# Mutating a nanobody against a cupin domain-containing protein

The target is a cupin domain-containing protein from Myxococcia.

Target sequence: MADGGSDKPGESRGALGPIATKVLYEDERVRIWDQLIEPGETTGPHHHALPYALVTVEGAPLDVIPVEGFPMMHGSETLSVDLPDRTASVLEAGSYEDARNTGDRPYRAILVEFKQAAQADA

Starting nanobody, numbered sequentially along the chain: QVQLVQSGGGLVQAGGSLRLSCAASVRIDNALRIGWYRQAPGKQRELVADILTGDIPTYADSGKGRFTISRDNAKNTVYLQMNRLKPEDTAVYYCHALFPGNPKIEAWGQGTQVTVSS

Predicted structure:
């Protein structure tokens, strides 16, 4: 995770929180998260400091919302994405975003962050 | 070099439809992202729609429900079908792709003017 101060809850430029719900596993090469977003709820504003895989277990329509006060990676508009069950995507680091479940069922995903700086290259 | 060659666009009356095409000089089936941005006068370039890995489309709110992104991997071509066009859709539309690599390989199309008249 980039040490940017602004990633801490309650820091200036808005409160950035964790990228997902619960860390399931972590070592020097990966951090693996469980993510649950109930209908109508959000992840909260967060920053993807590492590239990651997003594996959707139980899909939902999501709105990906720009975070006020941070650079707009893809522009200033909210983006809509329908994520089917049991899909996977690989995504770049850098985004500042919030995500809202706009569907009527829980959204659950596994996120696998790839740690460049923490990998043991011996 | 990856080249993205755009076609389509032009002048259309409000309520009309246009289909934008973007042909790549390389195969697109392994693109990390491929899709469309637009830039209206005095505004920043904004994502309109793209397709992520896993064949997952993403749409900006301004075109949601009216625009459909699709691709034909056999033709190395991505399409944006734009229906029920509004004057607010007037902009230069750019095809954009990001491919695996170190560094990742980014390409932009030449731009296509879309003008929607009242």
């Amino acid at each position: 995770m980039a040490d940017g101060g602004s990633d801490k809850p309650g820091e200036s430029r808005g409160a950035l929180g964790p990228i997902a719900t619960k860390v399931l596993y972590e070592d020097e090469r990966v951090r693996i998260w469980d993510q649950l977003i109930e209908p109508g709820e959000t992840t909260g504003p967060h920053h993807h400091a590492l590239p990651y895989a997003l594996v959707t277990v139980e899909g939902a329509p999501l709105d990906v919302i720009p975070v006020e006060g941070f650079p707009m990676m893809h522009g200033s508009e909210t983006l809509s994405v329908d994520l089917p069950d049991r899909t996977a995507s690989v995504l770049e680091a850098g985004s500042y975003e919030d995500a809202r479940n706009t569907g009527d069922r829980p959204y659950r995903a596994i996120l696998v962050e790839f740690k460049q700086a923490a990998q043991a290259d011996a | 070099q990856v080249q993205l060659v755009q076609s389509g666009g032009g002048l259309v009356q409000a309520g009309g439809s246009l289909r934008l095409s973007c042909a790549a000089s390389v195969r697109i089936d392994n693109a990390l992202r491929i899709g469309w941005y637009r830039q209206a006068p005095g505004k920043q370039r904004e994502l309109v729609a793209d397709i992520l890995t896993g064949d997952i489309p993403t749409y900006a709110d301004s075109g949601k429900g009216r625009f459909t992104i699709s691709r034909d991997n056999a033709k190395n071509t991505v399409y944006l079908q734009m229906n029920r066009l509004k004057p607010e859709d007037t902009a230069v539309y750019y095809c954009h792709a990001l491919f695996p690599g170190n560094p990742k390989i980014e390409a932009w199309g030449q731009g296509t003017q879309v003008t929607v008249s009242s």

Every structure and effect described here comes from computational prediction of the interface, not from measurement.

## Step 1: Arg33, Leu52, Gly54 and Pro57

The nanobody takes four mutations: Arg33 to Leu in CDR1, and Leu52 to Ile, Gly54 to Lys and Pro57 to Arg in CDR2. It is predicted to bind far worse than the starting design, our first baseline. Arg33 originally hydrogen-bonds to target His74, which a leucine side chain cannot do, while Leu52 rests on target Leu91. The variant has no reliable placement on the target, and no single mutation can be blamed.

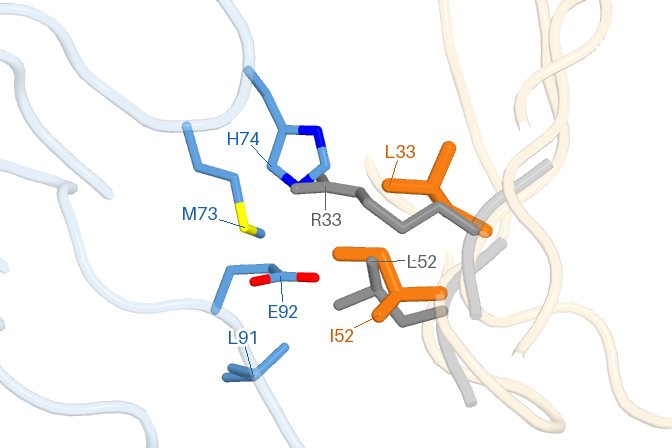
Arg33 to Leu and Leu52 to Ile near target His74 and Leu91, with old side chains gray, new ones orange and target residues blue. Throughout, dashed lines are the polar contacts of just the one model drawn; the text counts only contacts that most of the models share.

## Step 2: Arg33, Leu52, Gly54 and Tyr59

Arg33 to Lys, Leu52 to Gln, Gly54 to Asp and Tyr59 to Asn together give a far poorer predicted binder. Lysine keeps arginine's charge but not its flat hydrogen-bonding group, and glutamine brings a polar amide to the hydrophobic contact with target Leu91. Either might matter, but the binding mode is too uncertain to tell.

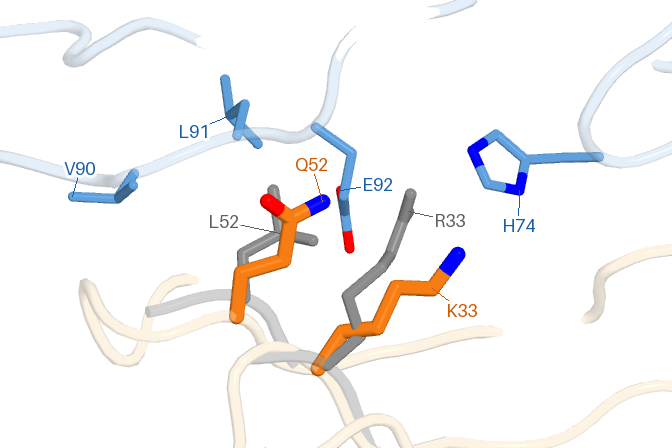
Arg33 to Lys and Leu52 to Gln, overlaid on the earlier pose beside target His74, Val90, Leu91 and Glu92.

## Step 3: Gly54

Gly54 to Leu, on its own, is predicted to be strongly deleterious. The glycine only grazes target Ala88, yet replacing it leaves the complex without a dependable arrangement. A branched, nonpolar side chain may suit this part of CDR2 poorly, though that faint contact does not explain so large an effect.

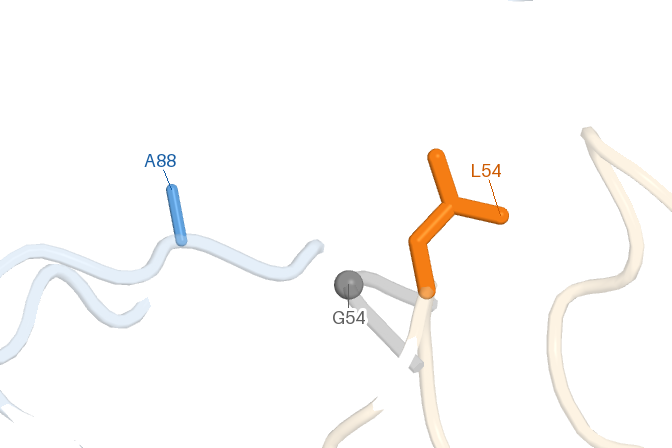
Gly54 to Leu beside target Ala88.

## Step 4: Ile56 and Thr58

With Ile56 to Tyr and Thr58 to Ile, the nanobody is predicted to bind much worse. In the baseline, these CDR2 residues lie against target Leu83 and Leu79, respectively. Both replacements are larger and could disturb the fit, but the variant finds no convincing pose in which to check.

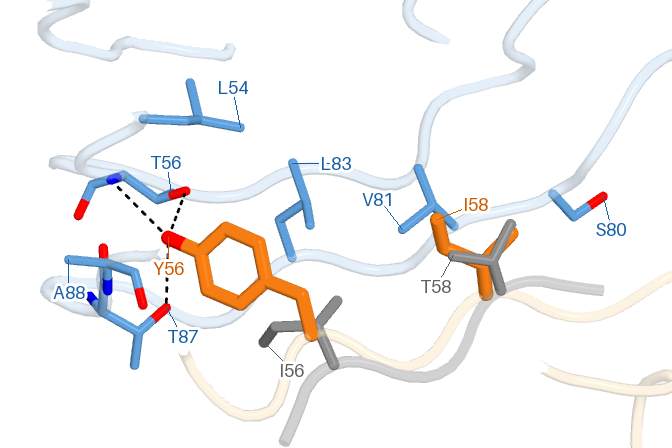
Ile56 to Tyr and Thr58 to Ile near target Val81, Leu83 and Thr87.

## Step 5: Leu52

Leu52 to Arg makes a much poorer predicted binder, with no well-defined docking position. Here the loss belongs to one mutation. Leu52 sits against target Leu91, so a reasonable inference is that this hydrophobic site does not welcome a long, charged side chain.

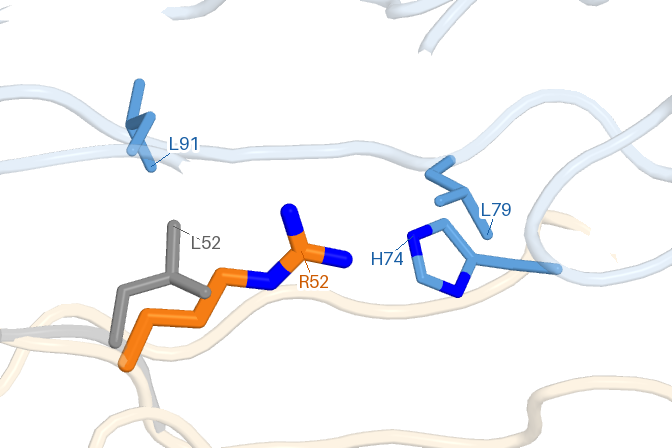
Leu52 to Arg near target His74, Leu79 and Leu91.

## Step 6: Leu52, Thr53, Tyr59 and Leu98

Combining Leu52 to Phe, Thr53 to Ile, Tyr59 to Arg and, in CDR3, Leu98 to Phe is predicted to be highly deleterious. Thr53 normally hydrogen-bonds to target Ser89 and to the backbone of target Val90, and isoleucine lacks its hydroxyl. The phenylalanines add bulk beside target Leu91 and Glu92. With the placement unresolved, these remain only candidate causes.

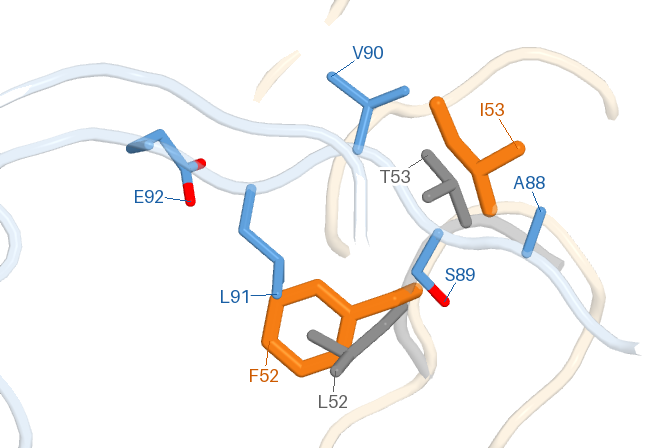
Thr53 to Ile and Leu52 to Phe, overlaid on the earlier pose along target Ala88 to Glu92.

## Step 7: Leu32, Arg33, Gly54 and Tyr59

After Leu32 to Phe, Arg33 to Tyr, Gly54 to Leu and Tyr59 to Phe, the design is predicted to bind far worse. No trustworthy pose emerges. Gly54 to Leu was damaging alone in step 3, so we learn little about the others, including the replacement of the arginine that touches target His74.

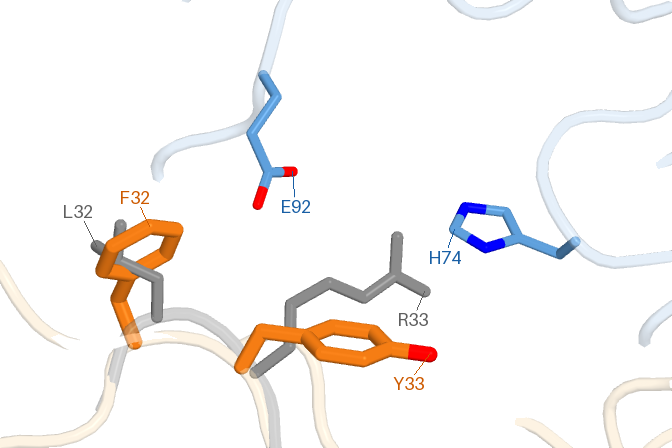
Arg33 to Tyr and Leu32 to Phe, overlaid on the earlier pose near target His74 and Glu92.

## Step 8: Gly54 and Thr58

Gly54 to Glu with Thr58 to Ile is predicted to be beneficial, and the pair becomes the new baseline. Glu54 leans on target Thr87 and hydrogen-bonds to the backbone of target Ala88. Ile58 keeps the contact with target Leu79 and extends it to Val81, a natural match for a hydrophobic side chain. Nearby, nanobody Thr53 rearranges its hydrogen bond to target Ser89 and loses the one to Val90.

Neither mutation can take sole credit. Still, position 54 evidently has room for more than glycine, and Ile58, also present in step 4, is not always harmful.

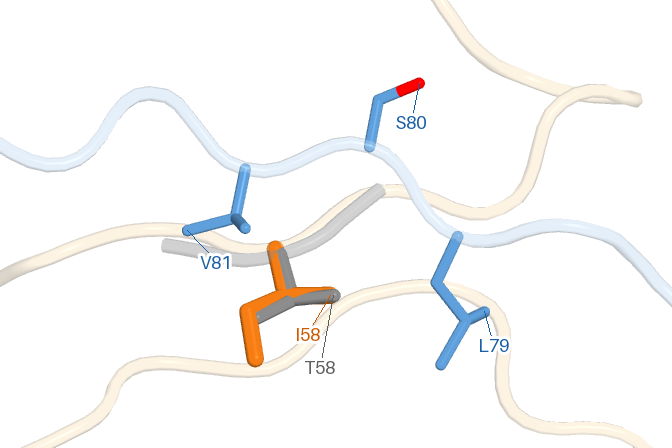
Thr58 to Ile beside target Leu79, Ser80 and Val81.

## Step 9: Gly101

Gly101 to Leu in CDR3 yields a better predicted binder and is carried forward. Neither residue touches the target consistently at this stage, so contacts do not explain the gain. Replacing a flexible glycine might restrict the loop to a more useful shape.

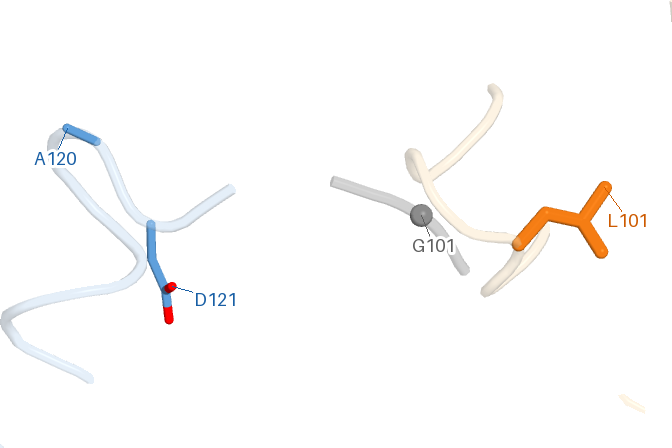
Gly101 to Leu, shown with target Ala120 and Asp121.

## Step 10: Arg33, Leu52, Thr53 and Ile56

The set Arg33 to Lys, Leu52 to Tyr, Thr53 to Lys and Ile56 to Leu is predicted to bind far worse than the baseline. There, Thr53 hydrogen-bonds to target Ser89 and the Ala88 backbone, while Ile56 nestles against target Leu83, Pro84 and Thr87. Reshaping these residues along with Leu52 may disrupt the fit of CDR2, but the variant cannot be placed reliably.

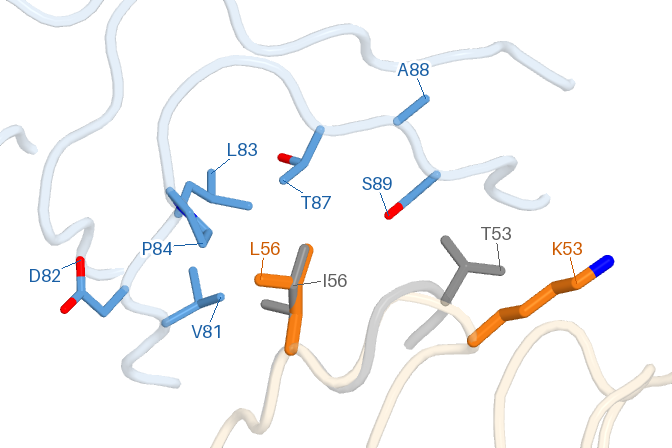
Ile56 to Leu and Thr53 to Lys, overlaid on the earlier pose near target Leu83, Thr87, Ala88 and Ser89.

## Step 11: Leu52 and Glu54

Leu52 to Ala plus Glu54 to Tyr is predicted to be strongly deleterious. Alanine removes most of the side chain that meets target Leu91, and tyrosine replaces the glutamate that bonds to the target's Ala88 backbone. Either change could account for the loss of a clear binding mode.

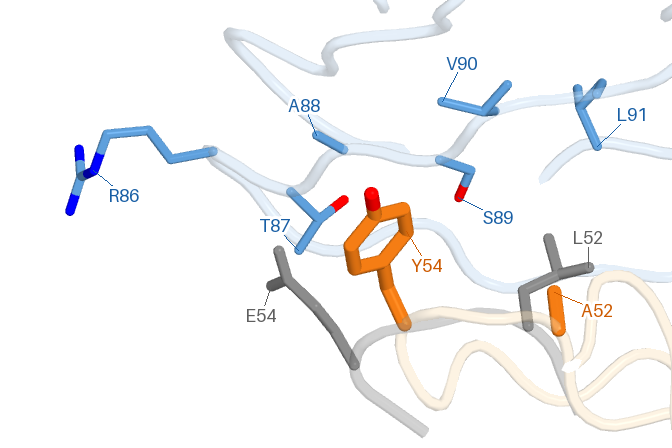
Glu54 to Tyr and Leu52 to Ala near target Thr87, Ala88 and Leu91.

## Step 12: Leu52, Ile58, Tyr59 and Leu98

Making Leu52 to Ile, Ile58 to Thr, Tyr59 to Phe and Leu98 to Tyr produces a far poorer predicted binder. Threonine undoes the substitution that reached target Val81, isoleucine shifts the side-chain branch facing target Leu91, and tyrosine adds a ring near target Glu92. The pose is uncertain and the cause cannot be isolated, but modest-looking swaps can be costly together.

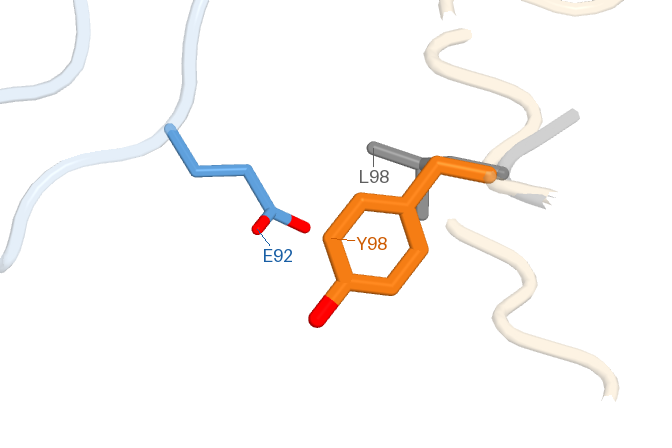
Leu98 to Tyr, overlaid on the earlier pose beside target Glu92.

## Step 13: Ile34, Pro57, Leu98 and Asn102

With Ile34 to Val, Pro57 to Lys, Leu98 to Met and Asn102 to Arg, the nanobody is predicted to bind better. All four enter the baseline.

Their own contacts change little. Val34 stays clear of the target, Lys57 skims target Ser80 to Asp82 as proline did, Met98 still rests on target Glu92, and Arg102 just brushes target Asp121. More happens elsewhere: nanobody Arg33 forms a salt bridge with target Glu92, and Leu52 gains contact with target Ser89. Meanwhile, Thr53 loses its hydrogen bonds and Glu54 leaves target Thr87. The benefit may come from this resettling of the loops.

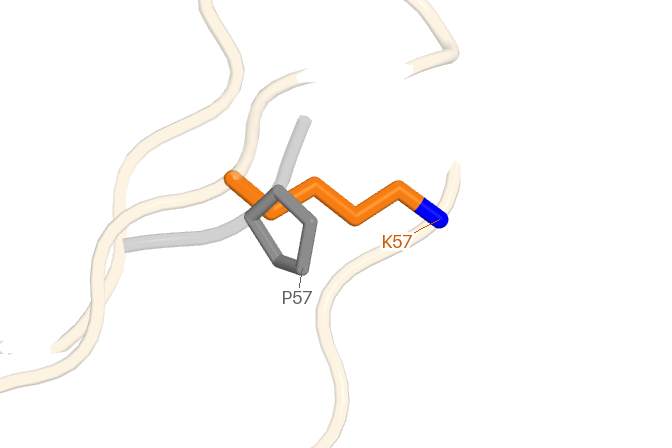
Pro57 to Lys, with no target residue close enough to draw.

## Step 14: Leu52, Asp55, Pro100 and Pro103

Leu52 to Trp, Asp55 to Pro, Pro100 to Leu and Pro103 to Leu are jointly predicted to be deleterious. Trp52 keeps the contacts with target Ser89 and Leu91 and reaches Leu83 as well, so a large ring can fit. However, Pro100 lay against target Val90, Leu91 and Glu92, whereas Leu100 only grazes Val90. Nanobody Arg33 also packs less closely with Glu92. Moving prolines may reshape the loops enough to outweigh any gain from tryptophan.

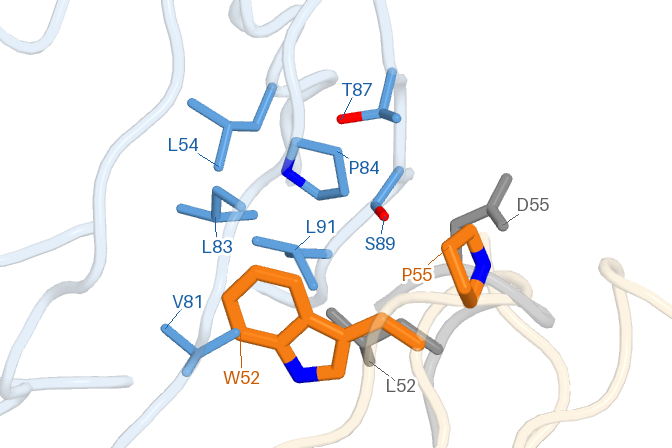
Leu52 to Trp and Asp55 to Pro near target Leu83, Pro84, Ser89 and Leu91.

## Step 15: Arg33 and Leu101

A nanobody carrying Arg33 to Lys and Leu101 to Phe is predicted to bind much worse. In the current baseline, Arg33 pairs with target Glu92, and Leu101 now sits against target Pro51, Val90 and Phe114. Neither replacement holds a steady contact, and nanobody Leu52 and Thr53 lose their packing too. Keeping charge at one site and hydrophobicity at the other is not enough, which suggests that shape matters at one or both.

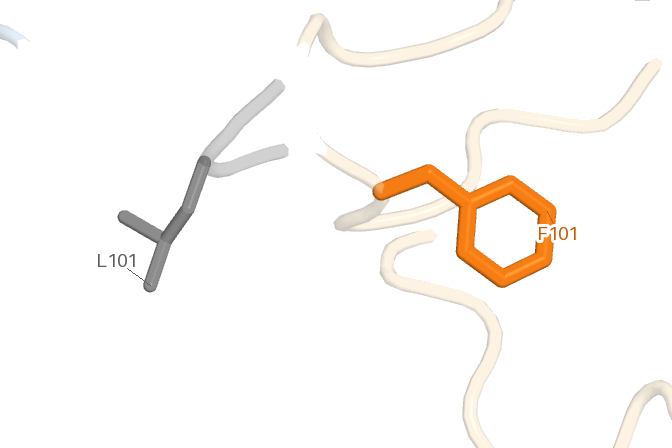
Leu101 to Phe, with the old binder overlaid on the new pose and no target residue close enough to draw.

## Step 16: Pro103

Pro103 to Lys is predicted to be neutral, and the baseline stays. The proline's faint contact with target Asp121 disappears, while neighboring Arg102 forms a salt bridge to that aspartate. Nanobody Thr53 loses its packing on target Ser89. A new charge pair, then, does not guarantee a net gain.

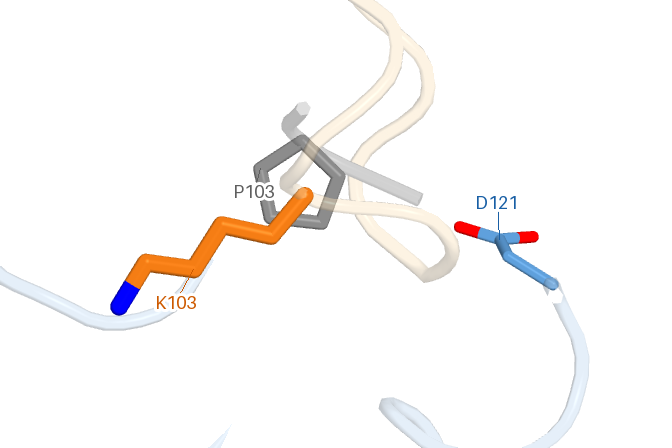
Pro103 to Lys near target Asp121.

## Step 17: Ile56, Tyr59, Met98 and Lys104

Together, Ile56 to Tyr, Tyr59 to Leu, Met98 to Asn and Lys104 to His make a poorer predicted binder. Tyr56 spreads from target Leu83 onto target Leu54, Val81 and Ser89. Leu59 preserves the hydrogen bond to target Ser80, which runs between backbones and needs no particular side chain. Asn98 hydrogen-bonds to target Glu92, but nanobody Arg33 loses its salt bridge there, and Thr53 slips off target Ser89. These losses may offset the added packing, although no mutation is isolated.

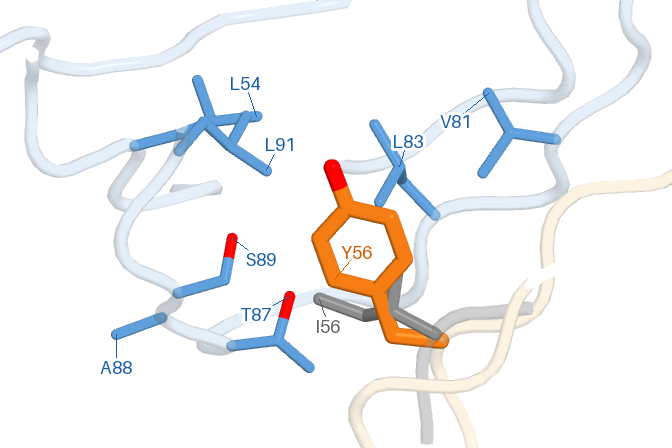
Ile56 to Tyr among target Leu54, Val81, Leu83 and Ser89.

## Step 18: Thr53, Asp55, Tyr59 and Leu101

The combination of Thr53 to Val, Asp55 to Tyr, Tyr59 to Leu and Leu101 to Met is predicted to be highly deleterious. It alters the residues lying on target Ser89 and on the patch around target Val90, and adds bulk near target Pro84. The complex no longer settles into a credible pose, leaving the cause open.

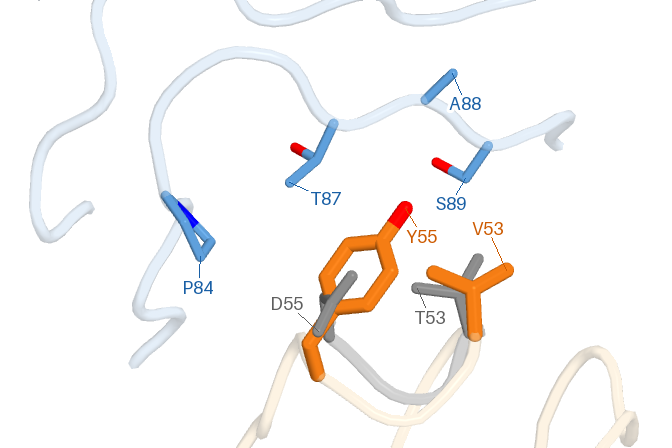
Asp55 to Tyr and Thr53 to Val near target Pro84, Thr87, Ala88 and Ser89.

## Step 19: Pro100

Pro100 to Ala is predicted to bind about as well as the baseline and is not kept. Alanine gives up the contacts with target Val90, Leu91 and Glu92, and the Arg33 salt bridge goes too. CDR2 appears to compensate: Thr53 hydrogen-bonds to the target's Ala88 backbone, Glu54 returns to target Thr87, and Ile56 reaches target Pro84. Losing the proline's packing or the salt bridge therefore cannot, by itself, explain the earlier declines.

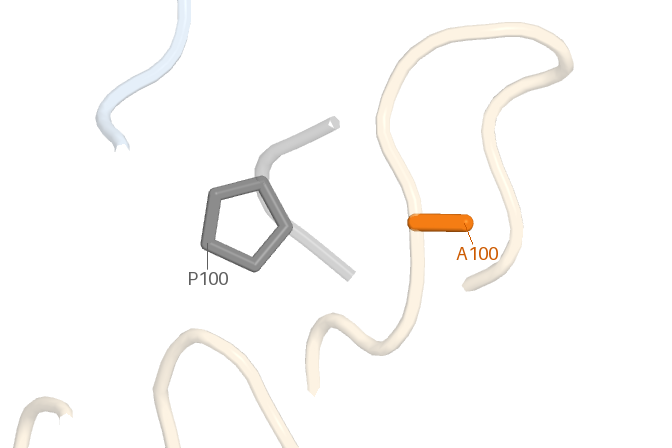
Pro100 to Ala, with the old binder overlaid on the new pose and no target residue close enough to draw.

## The final design and what the target favors

The best design is the baseline from step 13, predicted to bind far better than the start, with a confidently modelled interface. It carries Ile34 to Val, Gly54 to Glu, Pro57 to Lys, Thr58 to Ile, Leu98 to Met, Gly101 to Leu and Asn102 to Arg.

Final sequence: QVQLVQSGGGLVQAGGSLRLSCAASVRIDNALRVGWYRQAPGKQRELVADILTEDIKIYADSGKGRFTISRDNAKNTVYLQMNRLKPEDTAVYYCHAMFPLRPKIEAWGQGTQVTVSS

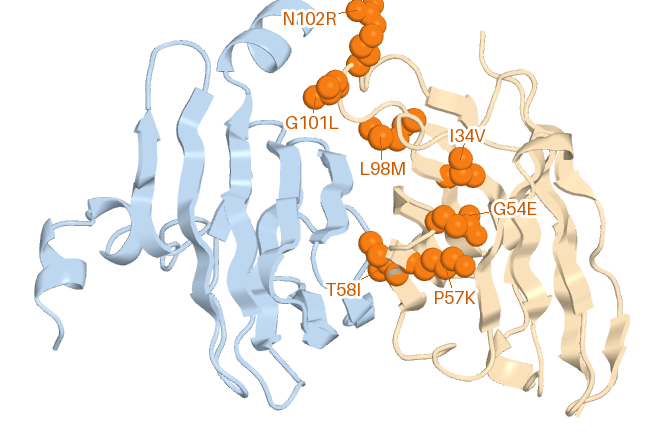
The final complex, with the target pale blue, the binder pale orange and side chains that differ from the start as orange spheres.

Much of the modelled interface rests on nanobody framework residues that were never mutated. Tyr37, Glu46, Leu47, Ala60, Asp61, Ser62 and Lys64 meet the target from His74 to Ser80, largely through hydrogen bonds, joined by the backbone of Tyr59.

In CDR2, the predictions favor aliphatic side chains on the target's hydrophobic strand residues: Leu52 on Leu91, Ile56 on Leu83, and Ile58 on Leu79 and Val81. They also favor a small Thr53 beside target Ser89, and Glu54 as introduced with Ile58. In CDR3, they favor Leu101 near target Pro51, Val90 and Phe114. Target Glu92 is met by nanobody Met98 and the positively charged Arg33, although that salt bridge can be traded for other contacts. Positions 100 and 103 tolerate alanine and lysine, respectively.

The clearest things to avoid are arginine at nanobody position 52 and leucine at 54, each predicted to be very damaging alone. More broadly, the predictions favor leaving Arg33, Leu52, Thr53 and Ile56 in place: every variant that changed one fared worse, though mostly alongside other mutations.